# A nanobody interface with a thioredoxin-like fold

The target is a thioredoxin-like fold domain-containing protein.

Target sequence: MYTLLRLFFVALMSMATLHAAFLDEESAKAVKEKKLILVNIVSENCPYCKQMTKEVFNNPTYRNKIDQKYVLVVIDQMDPALPDDLHTKYTPANAILSPTRHTILEGYTGYMDPTAFMAILDEAYKTEFQ

Starting nanobody, numbered sequentially along the chain: EVQLVESGGGVVQPGGSLRLSCAASGFGLLSLFLSWVRQAPGKGPEWVSAIFRRSGSTYYADSVKGRFTISRDNSKNTLYLQMNSLRPEDTALYYCAKDATFGGVNLGDISSQGTLVTVSS

Backbone model:
């Protein structure tokens, strides 16, 4: 009787731990380096995803600024590792996560020009870290 | 469950104005990430404007800066987009997007309809 209850409890804890383990390494890095997490959600055959990647994420000027304050994660919208609260039907999408509060701070859908995107990232970092 | 209903679209001439509304039910606006997103025919979604939830600061795409104003009225649980000096390239389906932090909705979840803005001479 106790063996079956313990197995159920361990399985439940393992599922919770695995779900909470999404981005564990990135979260540890972000906490250590006093950064937030930026999740860029993309899809195959997405022209606006490619445009943002070219203009922002592969642009050294913007990428270097992002890397000073954010741990960047690029992930496909169909990736089974995405938790339900980051699931999106629309790409590109960008979510800013707090590694210490374990929550989504901001989420945005659609193409964003570099100026607006960087301004939002700077405000989010300032609000979280002063 | 959160529901969003967009309204205020229509047909206007270039240089005209419209005010879009996004009425939320189930939650107060301060509990939602809210942005305006548009989708022109044959194109993907383009972010237009957002209110930064925690500070209330407003942000705009370069293509609309100085012409569009985002605002919210918490007493009416409504998000607004005031659109002035409209151009033909502003023609799109406009919708408000929310994240999945509240009420079990998906990131960027959108009402089934949106509101259509057509700017034609």
């Amino acid at each position: 009787m106790y063996t079956l209850l313990r197995l159920f409890f361990v399985a439940l804890m393992s599922m919770a731990t695995l779900h909470a383990a999404f981005l564990d390494e990135e979260s540890a890095k972000a906490v250590k380096e006093k950064k937030l997490i930026l999740v860029n959600i993309v899809s195959e055959n997405c022209p606006y995803c490619k445009q943002m990647t070219k203009e922002v994420f592969n642009n050294p000027t913007y990428r270097n600024k992002i890397d000073q304050k954010y741990v960047l994660v690029v992930i496909d919208q169909m990736d089974p590792a995405l938790p339900d609260d980051l699931h999106t039907k629309y790409t590109p999408a960008n979510a800013i996560l707090s590694p210490t509060r374990h929550t989504i701070l901001e989420g945005y859908t659609g193409y964003m020009d570099p100026t607006a995107f960087m301004a939002i990232l700077d405000e989010a970092y300032k609000t979280e870290f002063q | 469950e959160v529901q969003l209903v967009e309204s205020g679209g229509g047909v206007v001439q270039p240089g005209g104005s419209l005010r879009l509304s996004c009425a939320a039910s189930g939650f107060g606006l301060l509990s939602l990430f809210l942005s305006w997103v548009r989708q022109a025919p044959g194109k993907g979604p383009e972010w237009v404007s957002a209110i930064f939830r925690r500070s209330g600061s407003t942000y705009y795409a370069d293509s609309v800066k100085g012409r569009f104003t985002i605002s919210r009225d918490n007493s009416k649980n409504t998000l607004y987009l005031q659109m002035n000096s409209l151009r033909p390239e502003d023609t799109a389906l406009y919708y408000c997007a929310k994240d999945a932090t509240f009420g079990g909705v998906n990131l960027g979840d959108i009402s089934s309809q949106g509101t259509l803005v057509t700017v034609s001479s």

All structures and binding outcomes described here are computed predictions, and none is a measurement.

## The target's helix and adjacent strand

The first step, S55Y, replaces a binder serine that hydrogen-bonds to target Glu123. The variant is flagged as probably far looser than the starting design. It yields no reliable pose, but a plausible inference is that the bulky ring cannot place its hydroxyl where serine does.

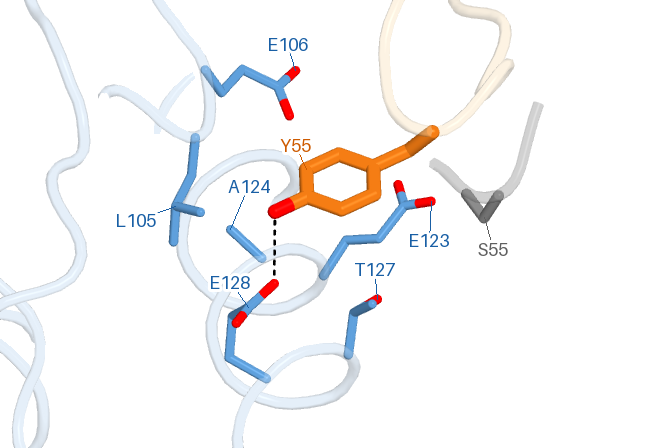
S55Y is shown with the old side chain gray, the new one orange and target residues, including Glu123 and Thr127, blue. Here and below, any dashes link polar atoms that lie close in one sampled model; the discussion ignores those that don't recur across predictions.

The next step pairs F33V with Y59K. Binder Phe33 grazes target Glu106 and Gly107, while Tyr59 rests against Ala119, Ile120 and Glu123 of the target helix. The predicted effect on binding is strongly unfavorable. The complex cannot be placed with confidence; losing the ring against the helix may matter, though either substitution could be responsible.

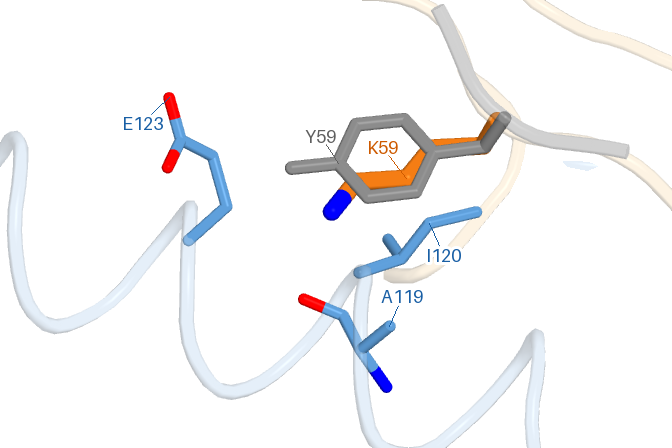
Y59K is overlaid on the earlier pose beside target Ala119, Ile120 and Glu123.

T101K alters a binder threonine that only brushes target Thr103 and Ile104. Checked in silico, it looks like a large downgrade. No dependable pose emerges, and the threonine's faint contacts do not explain the loss.

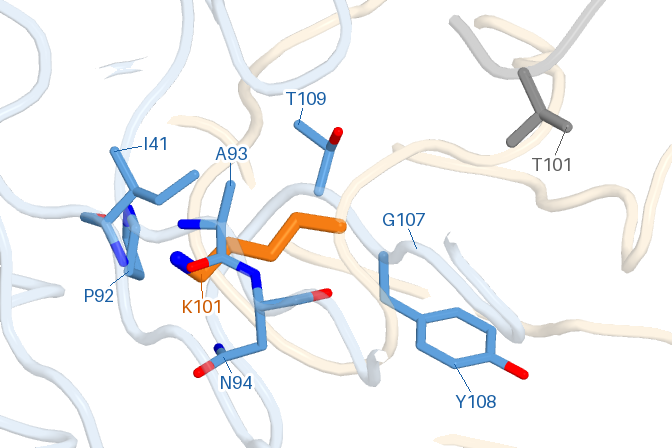
T101K is overlaid on the earlier pose near target Ala93, Gly107 and Tyr108.

F33Y is then combined with L107T. Unlike the lightly engaged Phe33, binder Leu107 sits against target Leu86 and Gly107, and its backbone hydrogen-bonds to His87 and Thr88. The pair is predicted to bind far more loosely. Its geometry is uncertain, but threonine may be too short and polar to replace this leucine.

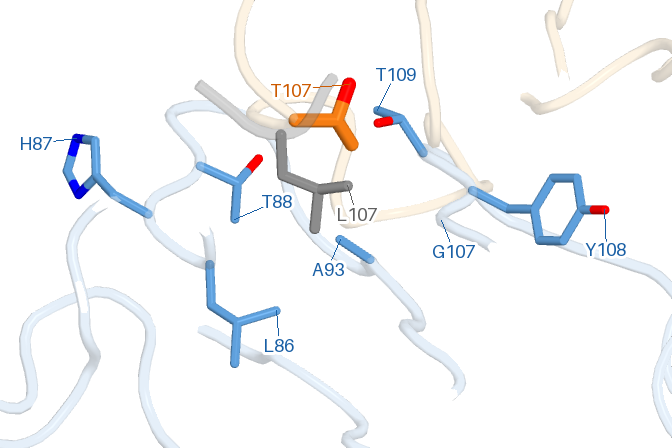
L107T is overlaid on the earlier pose among target Leu86, His87, Thr88 and Gly107.

## The binder's CDR3 loop and its surroundings

D99G and V105G introduce glycines into CDR3, the binder's third variable loop. Asp99 skims target Gly107, and Val105 has no lasting contact. The computed effect is strongly favorable, and this variant becomes the working design.

Gly99 makes no steady contact, and Gly105 only grazes target Asp84 and Asp85. However, binder Leu107 gains a backbone hydrogen bond with target Asp85 and packing against Ala95, while binder Arg53 loses its bond to the backbone of target Leu105. Glycine's flexibility may let the loop seat Leu107 better, although neither substitution is tested alone.

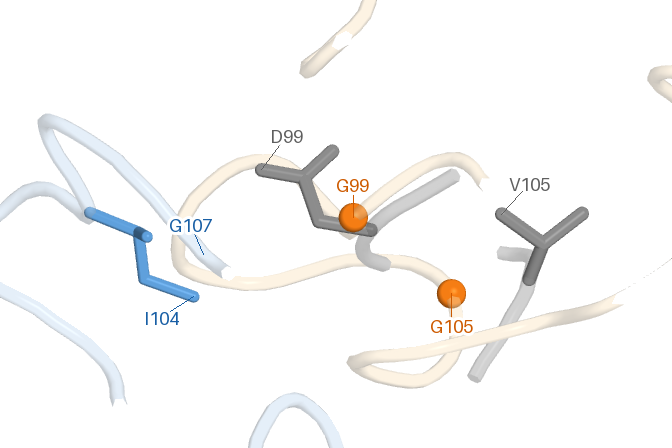
D99G and V105G are shown with target Ile104 and Gly107.

R53N and L107N follow. Binder Arg53 lightly touches target Ile104, Leu105 and Glu106; Leu107 lies against target Leu86, Ala95 and Gly107, with backbone bonds to Asp85 and His87. In silico, the pair looks like a downgrade. Neither asparagine holds a contact, suggesting that the backbone bonds at position 107 depend on a hydrophobic side chain anchoring the loop.

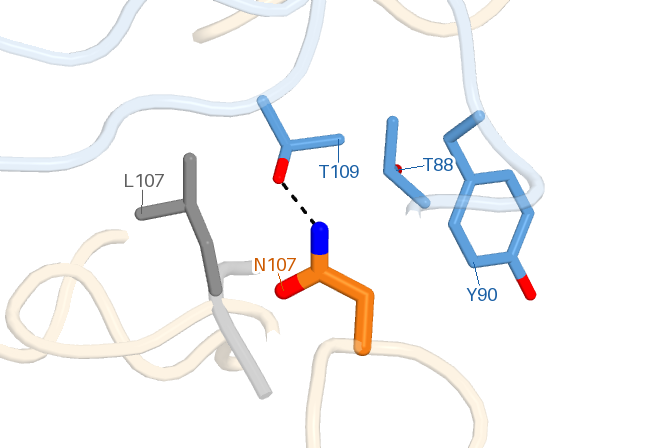
L107N is shown near target Thr88, Tyr90 and Thr109, with the old binder overlaid on the new pose.

Y59M comes with G103L. Binder Tyr59 now hydrogen-bonds to target Glu123 as well as covering the helix, whereas Gly103 has no stable partner. The variant is flagged as probably much looser than the working design. Met59 meets the same helix residues without the hydrogen bond, and Leu103 finds no partner. The missing hydroxyl or a stiffer loop could account for the loss.

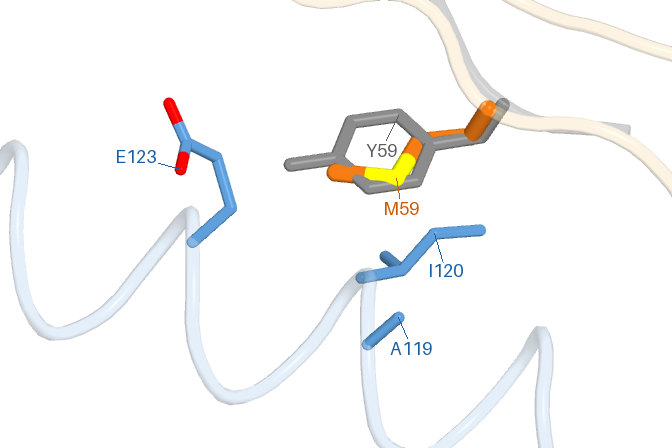
Y59M is shown against target Ala119, Ile120 and Glu123.

S57Y and G103R replace a binder serine that brushes target Glu123 and the same unengaged glycine. The modelled effect is strongly unfavorable. No reliable pose results. Tyrosine may crowd the helix, or the loop may need glycine at 103, as the previous step also allows.

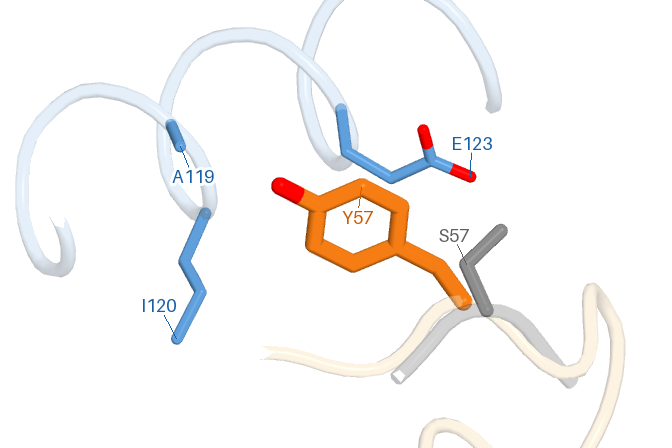
S57Y is overlaid on the earlier pose beside target Ala119, Ile120 and Glu123.

F102I changes a binder residue with no persistent target contact. The computed result is a large downgrade. Ile102 gains packing against target Tyr90 and Thr109, but binder Leu107 loses its backbone bond with target Asp85. The new contact may draw the loop out of a better arrangement.

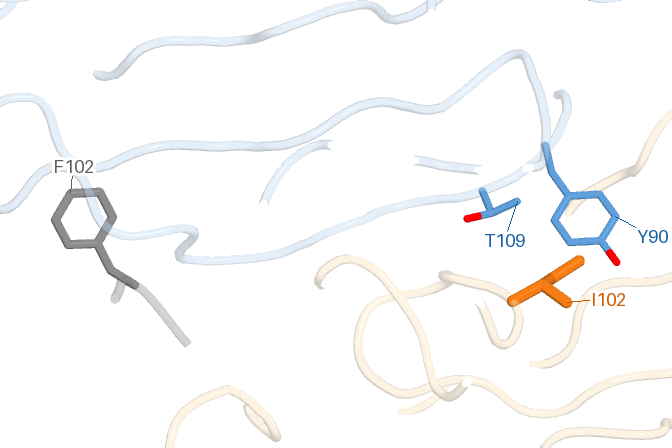
F102I is shown beside target Tyr90 and Thr109, with the old binder overlaid on the new pose.

## The binder surface facing the helix

A50F and G105R enlarge two small binder residues: Ala50 rests on target Tyr108, and Gly105 skims Asp84 and Asp85. Binding is predicted to be far looser. Phe50 meets target Ile120 instead, Arg105 only grazes Asp85, and binder Phe33 and Phe52 lose packing against target Leu105 and Ala124, respectively. The added bulk may wedge the surfaces apart.

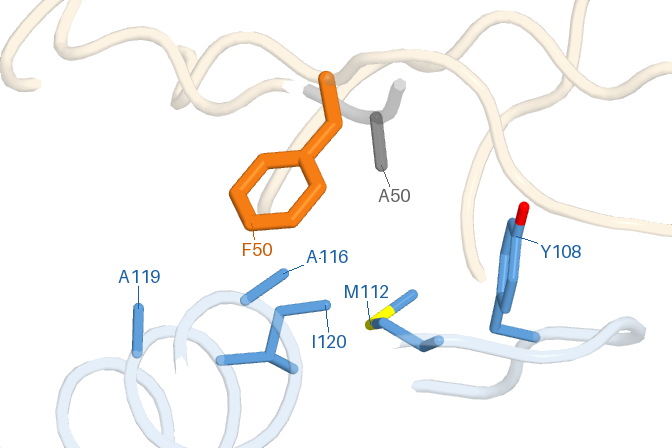
A50F is shown among target Tyr108, Met112, Ala116 and Ile120.

Y59W replaces the binder tyrosine that covers target Ala119 and Ile120 and bonds to Glu123. Its expected effect on binding is strongly unfavorable. The pose is unresolved, but aromatic character alone appears insufficient: tryptophan is larger and lacks the hydroxyl.

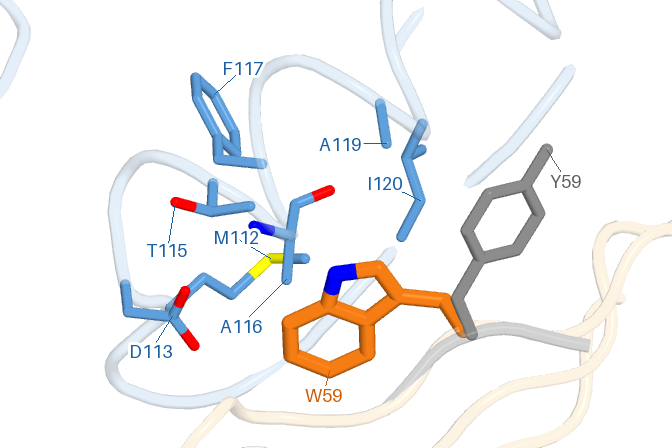
Y59W is overlaid on the earlier pose near target Ala116, Ala119 and Ile120.

A50M and N106R alter binder residues that lie against target Tyr108 and His87, respectively. Checked in silico, they look like a substantial downgrade. Met50 reaches target Ala116 and Ile120, Arg106 scarcely meets His87, and the pose shifts. Binder Leu32 gains contacts, but Val37 and Pro45 lose their packing against target Thr109 and Gly110. This again suggests limited room at position 50, without isolating it.

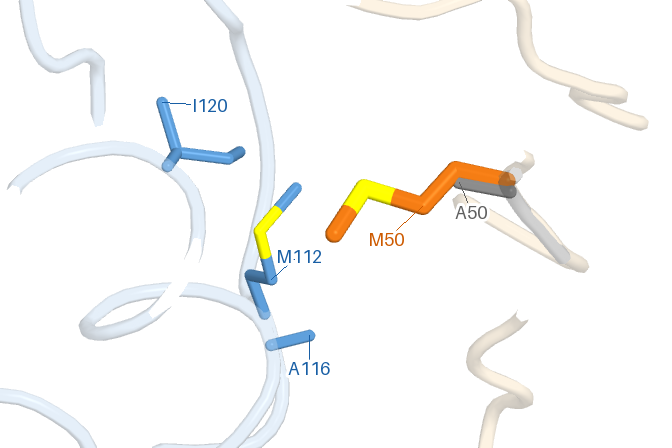
A50M is shown by target Met112, Ala116 and Ile120, with the old binder overlaid on the new pose.

S57H and Y59V change both the binder serine skimming target Glu123 and the tyrosine bonded to it. The pair is flagged as probably looser. His57 remains marginal, Val59 rests only on target Ala116, and binder Arg54 loses its salt bridge with target Glu128. Valine seems too short to cover the helix as tyrosine does.

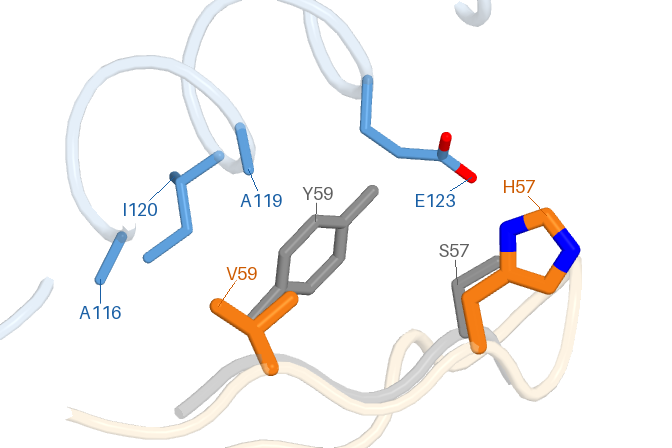
Y59V and S57H are shown with target Ala116, Ala119, Ile120 and Glu123.

## The target's strand and neighbouring loops

F33T replaces a binder ring that, in the working design, lies against target Ile104, Leu105 and Glu106. The predicted effect is favorable, and the substitution is kept. Thr33 hydrogen-bonds to target Glu106 and contacts Tyr108, while binder Arg53 gains a salt bridge with Glu106, although binder Trp47 loses its packing against Tyr108. A short polar side chain probably suits this glutamate and gives the arginine access. Valine and tyrosine appeared here only alongside other substitutions, so they offer no clean comparison.

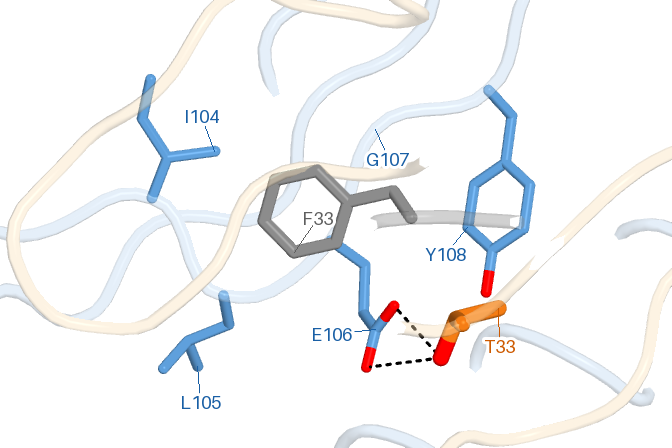
F33T is shown beside target Ile104 through Tyr108.

A100Y and G108Q come next. Binder Ala100 rests on target Ile104, and Gly108 brushes Thr109. In silico, the variant looks about equal to the working design, and it is not adopted. Tyr100 spreads across target Asp85, Leu86, Ile104 and Gly107, while Gln108 reaches Lys89 and Tyr90. The costs of burying polar groups or constraining the loop may cancel the added packing.

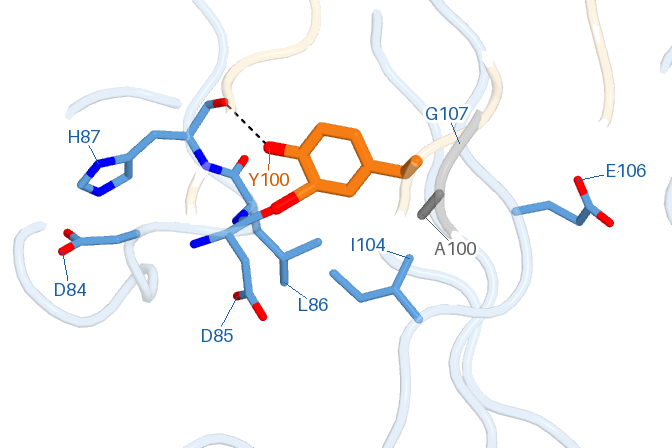
A100Y is shown among target Asp85, Leu86, Ile104 and Gly107.

L30S and F102G remove two hydrophobic binder side chains. Leu30 has no lasting contact, whereas Phe102 now lies against target Thr103. The variant is flagged as probably tighter, and both substitutions are kept. Ser30 stays unengaged and Gly102 grazes target Ile104, but binder Arg53 gains a salt bridge with target Glu128. The backbone bond from binder Leu107 to target Asp85, which had lapsed, returns. Since isoleucine at 102 loses that bond, loop freedom is a plausible explanation, though L30S may contribute.

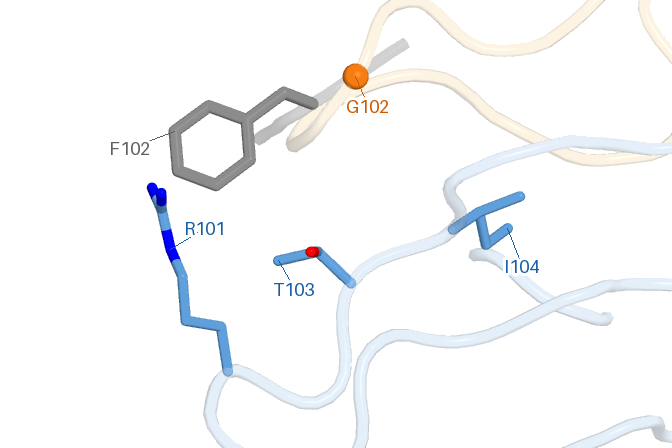
F102G is shown near target Arg101, Thr103 and Ile104.

## The interface as a whole

The best design carries L30S, F33T, D99G, F102G and V105G, and is predicted to bind far better than the starting nanobody.

Its sequence: EVQLVESGGGVVQPGGSLRLSCAASGFGLSSLTLSWVRQAPGKGPEWVSAIFRRSGSTYYADSVKGRFTISRDNSKNTLYLQMNSLRPEDTALYYCAKGATGGGGNLGDISSQGTLVTVSS

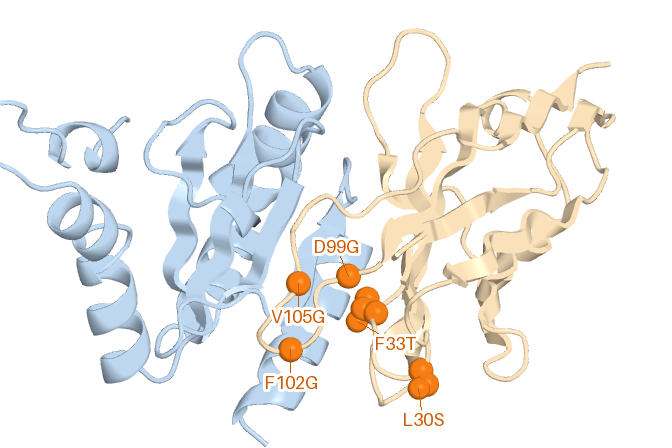
The whole complex is shown with the target pale blue, the binder pale orange and side chains that differ from the start as orange spheres.

Against the target helix, the predictions favor a small hydrogen-bonding serine at binder position 55 and tyrosine at 59, both engaging Glu123. Binder Trp47 and Phe52 supply aromatic packing, and Pro45 and Trp47 make backbone bonds with target Tyr111, though these positions are never varied. At the target strand, the predictions favor a short polar residue at binder position 33, with Arg53 offering positive charge to Glu106 and Glu128. In CDR3, they favor a hydrophobic Leu107 against target Leu86, carried on a glycine-rich loop.

They argue against bulk at binder position 55, replacing Tyr59, lysine at 101 and isoleucine at 102. Paired substitutions also caution against large residues at 50, 57 or 103 and polar ones at 107. Overall, the predicted gains come from smaller side chains that appear to let existing anchors settle.